Student: The target is a bacterial Nudix hydrolase domain-containing protein: MVNKSAGILLFRVNADVAEVLIAHPGGPFWVRKDDGAWSIVKGEFTEAEDPWAAAQREFREEVGIEVPAGNPIELGTVTQRGGKIVTAFGIESDLDVSTAMSNTFEIEWPPKSGKMQSFPEVDRIEWFPVPLARTKLLAAQHPFLDAVEAFVESR

The starting design is a 72-residue minibinder: MSEEEIRRLFRFDKRDRKLFVKIVMENYKSKSSRLREVLEELNDENYISIIREVFRETPEAKERVLRELRRR

How does it sit on the target?

Tutor: Every structure and binding effect here is a computed estimate, untested by experiment. The binder's third helix lays L35, V38 and L39 against a hydrophobic patch formed by the target's P25, F29, W30 and F105. From the second helix, binder Y28 rests against target F29, W109 and P111. Salt bridges surround this core, including binder R34 to target E62 and binder E41 to target K42 and K84.

Student: How does N46D stack up against the starting design?

Tutor: Behind it, by prediction, so the start remains the incumbent. In the binder's fourth helix, asparagine and aspartate both lie against target K33, but the new charge makes no salt bridge there. Meanwhile binder E53 trades its bridge with target K33 for one with R32, so the acid may unsettle existing pairings.

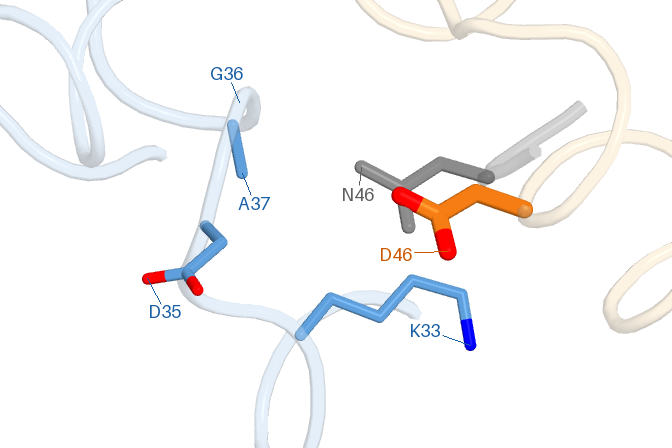
N46D is shown with the old side chain gray, the new one orange, and target K33, D35, G36 and A37 blue. Here and below, any dashes link polar atoms that lie close in one sampled model; the discussion ignores those that don't recur across predictions.

Student: Gain, loss or no change from V38R?

Tutor: A large predicted gain, and this design becomes the incumbent. Arginine keeps valine's packing from the third helix against target P25 and W30, and adds salt bridges to target E62 and E121. Its long hydrocarbon stem probably serves the hydrophobic patch while its charged tip reaches the acids beyond.

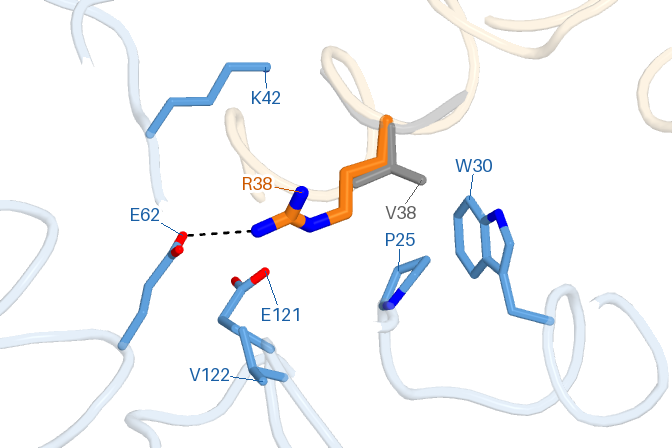
V38R is shown with target P25, W30, K42, E62 and E121.

Student: What happens to binding with T58F/E63V?

Tutor: It is predicted to fall sharply, so both swaps are dropped. Binder T58, in a loop, only grazes target P111 and K112, and binder E63, in the fifth helix, has no lasting target contact. The new design cannot be placed reliably on the target, so neither swap can be singled out.

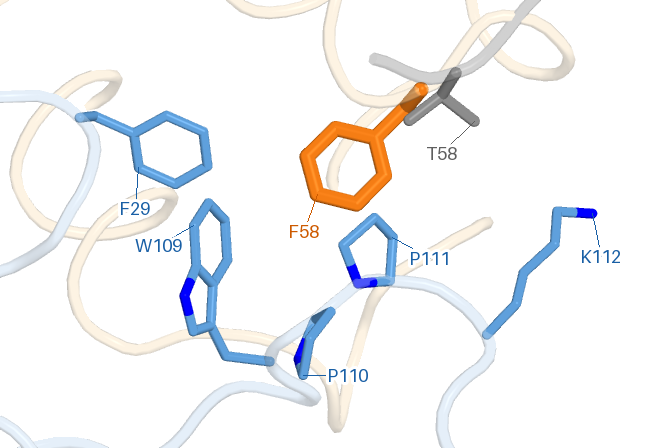
T58F is overlaid on the earlier pose beside target F29, W109, P111 and K112.

Student: N46D on top of V38R: keep or toss?

Tutor: Toss; predicted binding worsens. In the incumbent, binder N46 touches target K33 and hydrogen-bonds to the backbone of target D35. Aspartate keeps the touch but loses the bond. Unlike asparagine, its side chain cannot donate a hydrogen bond, which may contribute here.

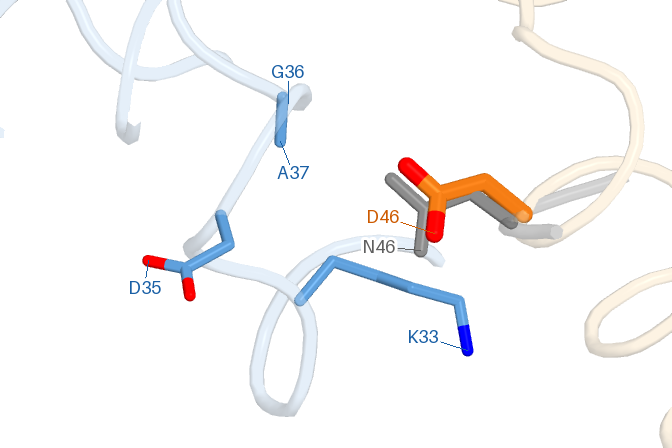
N46D is shown near target K33, D35, G36 and A37.

Student: Would S30H/R36N help or hurt the interaction?

Tutor: Hurt, badly, according to the prediction. Binder S30, in a loop, hydrogen-bonds to the backbone of target E106, and binder R36, in the third helix, forms a salt bridge with target E44. Histidine may be too bulky for serine's place, and asparagine lacks arginine's charge and reach. With no dependable bound arrangement, though, the blame cannot be divided.

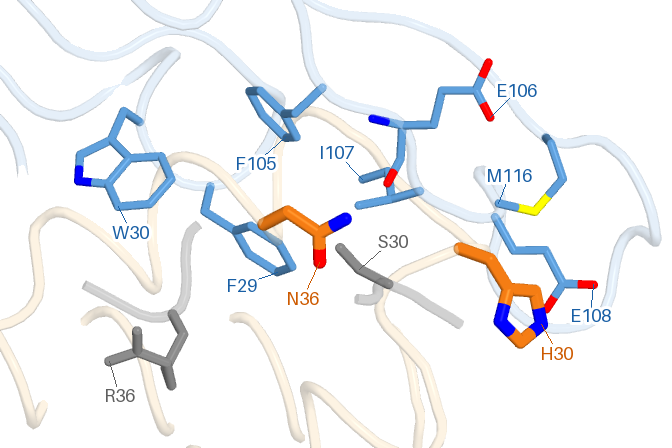
S30H/R36N is overlaid on the earlier pose with target F105, E106, I107 and E108.

Student: How does I6F compare with the incumbent?

Tutor: It is predicted to fall behind. Neither isoleucine nor phenylalanine at this first-helix position holds a contact with the target. Elsewhere, binder N43 loses its hydrogen bond to the backbone of target G36. The larger ring might shift the binder's own packing, but the contacts offer no direct explanation.

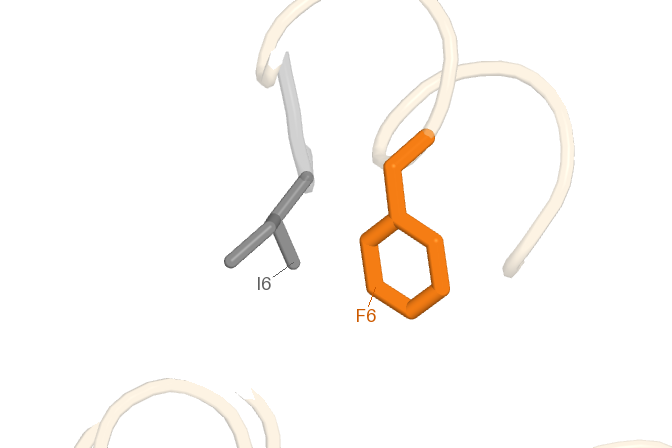
I6F is shown with no target residue close enough to draw.

Student: Is N27E a gain, a loss or no change?

Tutor: A predicted loss. Binder N27, in the second helix, skims target E108, P111 and K112, whereas glutamate skims only E108. Bringing an acid toward another acid, without pairing it with the lysine, may be unfavorable. The bond from binder N43 to target G36 also disappears.

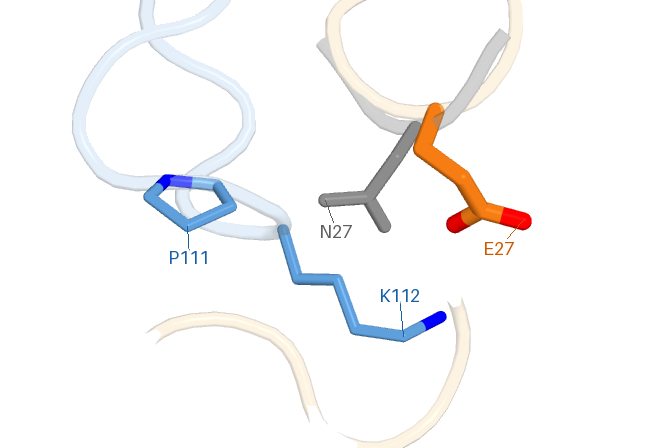
N27E is shown beside target P111 and K112.

Student: What does R67E do to binding?

Tutor: It is expected to stay put, and the incumbent stands. This fifth-helix position has no steady target partner with either charge, which probably explains the tolerance. Binder R38 loses its bridge to target E121 at no evident cost.

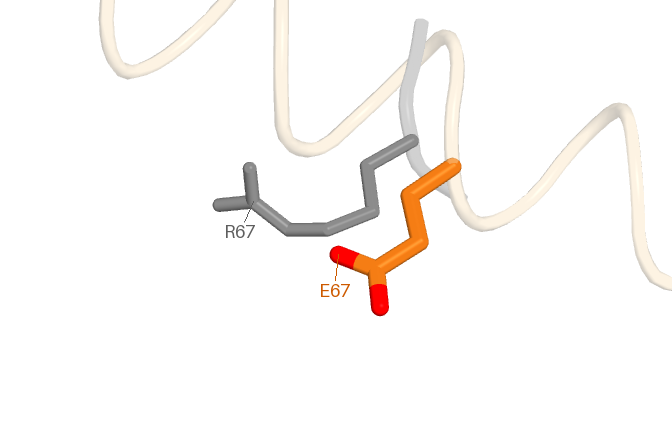
R67E is shown with no target residue within drawing range.

Student: E40T: keep or toss, binding-wise?

Tutor: Toss; predicted binding is much worse. Binder E40, in the third helix, only brushes target N3, R81 and G82, yet with threonine the binder has no trustworthy placement on the target. Such light contacts don't explain so large a loss. Threonine branches close to the backbone and suits helices less well than glutamate, so it may disturb a helix that supplies much of the interface.

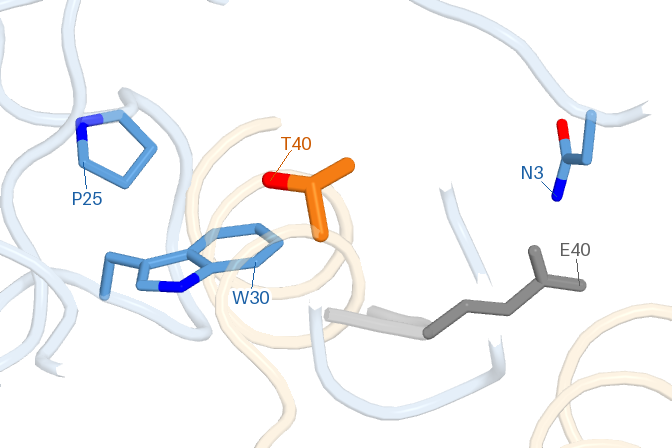
E40T is overlaid on the earlier pose with target N3, P25 and W30.

Student: Would K29R/N46D help or hurt?

Tutor: Hurt; modelled binding weakens. At binder loop position 29, arginine does what lysine does, lying against target E108 and M116 and forming a salt bridge with E108. Binder D46 again lacks the bond to target D35. The contact changes match those of N46D alone on this incumbent, so arginine seems to offer no rescue.

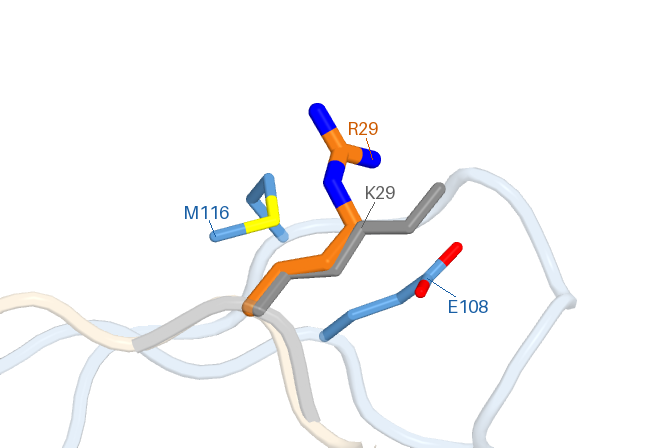
K29R is shown with target E108 and M116.

Student: How does K29R/T58F stack up against the incumbent?

Tutor: Far behind it in predicted binding, so V38R is still the only swap carried forward. In the incumbent, binder K29 pairs with target E108, and binder T58 sits at the fringe of target P111 and K112. With both loop positions changed, the bound arrangement is too uncertain to show what either new side chain does.

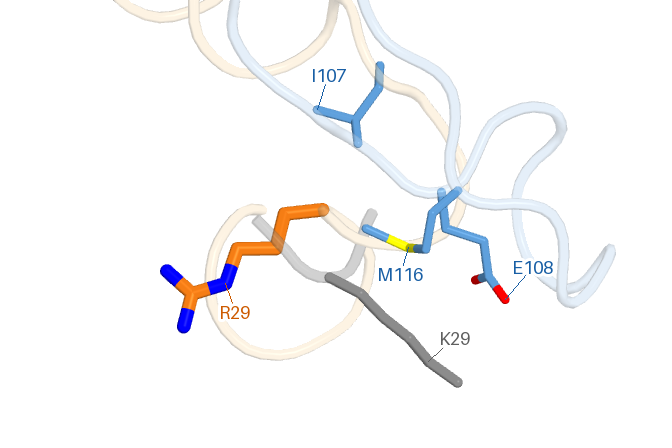
K29R is overlaid on the earlier pose beside target I107, E108 and M116.

Student: Gain, loss or no change from R17K/K31R?

Tutor: A large predicted loss. Binder R17, in the second helix, rests against target R81 despite their shared positive charge. Lysine stays near that charge but loses the packing. The flat tips of two arginines can stack, so lysine may keep the repulsion without the compensation. Binder loop position 31 has no lasting target contact with either residue, and elsewhere binder E53 loses its bridge to target R32. Since the swaps come together, R17K is only a suspect.

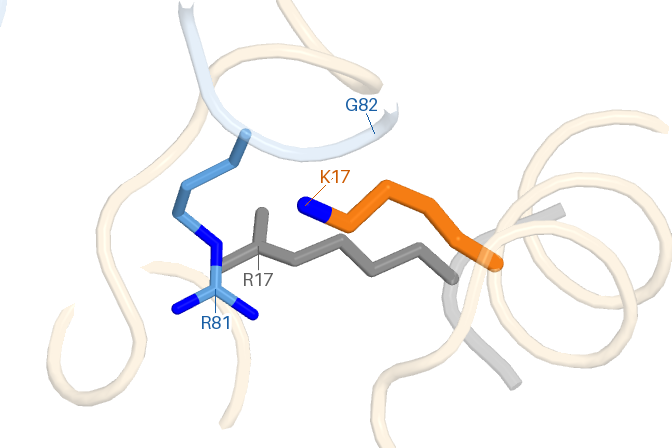
R17K is shown with target R81 and G82.

Student: What happens to binding in the N46D/T58F design?

Tutor: It is predicted to go up, and both swaps join V38R in a new incumbent. Where threonine only grazes target P111 and K112, phenylalanine settles against them, and an aromatic ring plausibly suits the proline ring and the lysine's stem. Neighboring binder E57 also comes to rest on P111. Binder D46 still touches target K33 and gives up the bond to target D35.

N46D alone falls behind the same incumbent, so adding T58F makes the difference. Yet T58F fares very poorly alongside E63V or K29R, both with N46 in place. Its benefit appears to depend on its company, and the contacts don't reveal why.

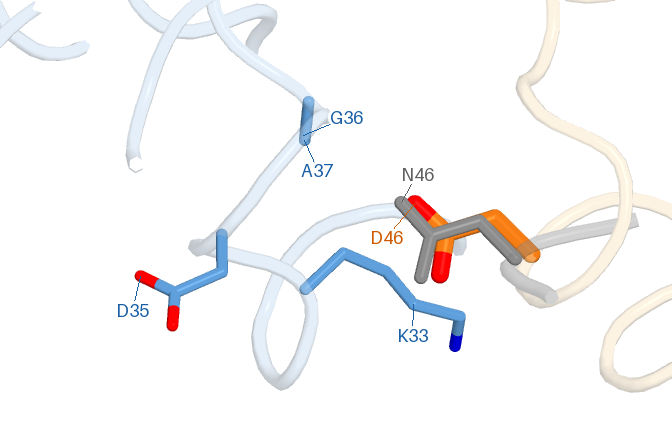
N46D is shown beside target K33, D35, G36 and A37.

Student: R38I: keep or toss?

Tutor: Toss; computed binding drops steeply. Isoleucine preserves this third-helix position's packing against target P25 and W30 but cannot form arginine's salt bridge with target E62. Binder R34 also loses its bridges to target E58 and E61. Valine and isoleucine both cover the patch and both trail arginine by a wide margin, which suggests that hydrophobic contact does only part of the job here.

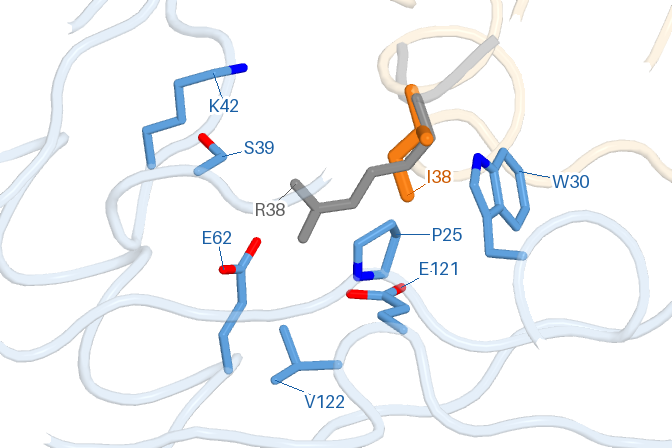
R38I is shown with target P25, W30, K42, E62 and E121.

Student: Would L42D help or hurt the interaction with the target?

Tutor: Neither, really, by prediction, so the incumbent keeps its leucine. Binder L42, in the loop after the third helix, lies against target W30, whereas aspartate hydrogen-bonds to it. Tryptophan offers both a nonpolar face and a ring NH, so one interaction may stand in for the other. Binder I50 also gains contact with W30, and binder R38 exchanges its bridge to target E62 for a hydrogen bond to the backbone of target A37. Arginine's polar tip therefore seems able to use more than one partner.

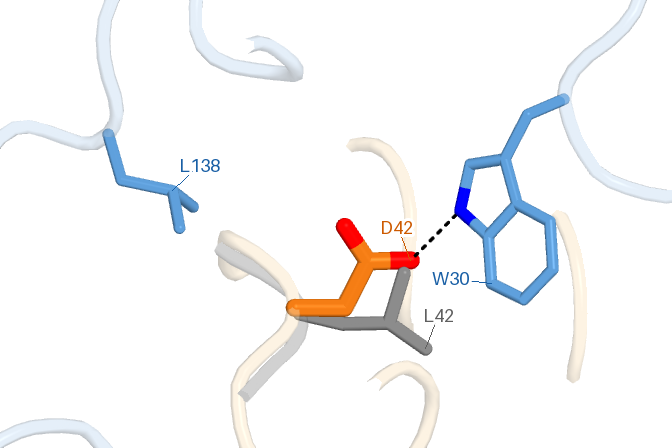
L42D is shown with target W30 and L138.

Student: How does R8E/K29R measure up to the incumbent?

Tutor: Roughly level in predicted binding, and neither swap is carried forward. Binder position 8, in the first helix, holds no target contact with either charge. At loop position 29, arginine retains the packing and salt bridge with target E108 and adds contact with target M116, without an evident benefit. Either positive side chain appears to serve there.

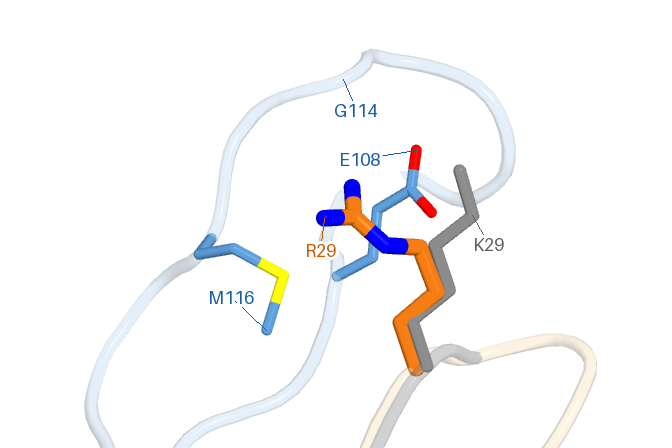
K29R is shown with target E108, G114 and M116.

Student: Which design comes out best overall?

Tutor: V38R/N46D/T58F, which is predicted to bind far better than the start and has a confidently modelled interface. Its sequence is: MSEEEIRRLFRFDKRDRKLFVKIVMENYKSKSSRLRERLEELNDEDYISIIREVFREFPEAKERVLRELRRR

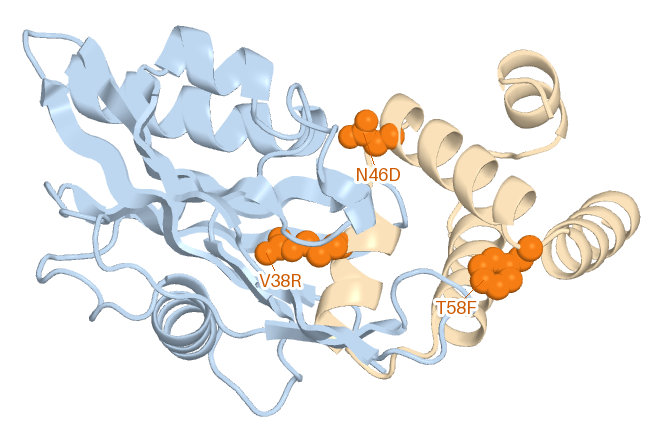
The whole final complex is shown with the target pale blue, the binder pale orange, and the side chains from V38R/N46D/T58F as orange spheres.

Student: So what does this target want from a binder?

Tutor: The predictions favor a hydrophobic core with well-placed charges around it. Binder Y28, L35, L39 and I50 supply aromatic and aliphatic surface for target F29, W30, F105 and W109. The clearest preference is arginine at binder position 38, which covers target P25 and W30 while reaching polar partners such as E62. Beside it, binder R34 engages the target's acidic cluster of E58, E61, E62 and E121.

Around the rim, the best design has a positive side chain at 29 for target E108, serine at 30 for the backbone of target E106, arginine at 36 for target E44, and arginine at 17 against target R81, though none of these is changed on its own. Phenylalanine at 58 suits target P111 and K112, but is favored only together with aspartate at 46. Position 42 accepts either leucine or aspartate against target W30.

The predictions argue against a purely hydrophobic side chain at binder position 38, threonine at 40, glutamate at 27, phenylalanine at 6, and aspartate at 46 without F58. Charge reversals away from the interface, at 8 and 67, appear tolerated but bring no predicted gain.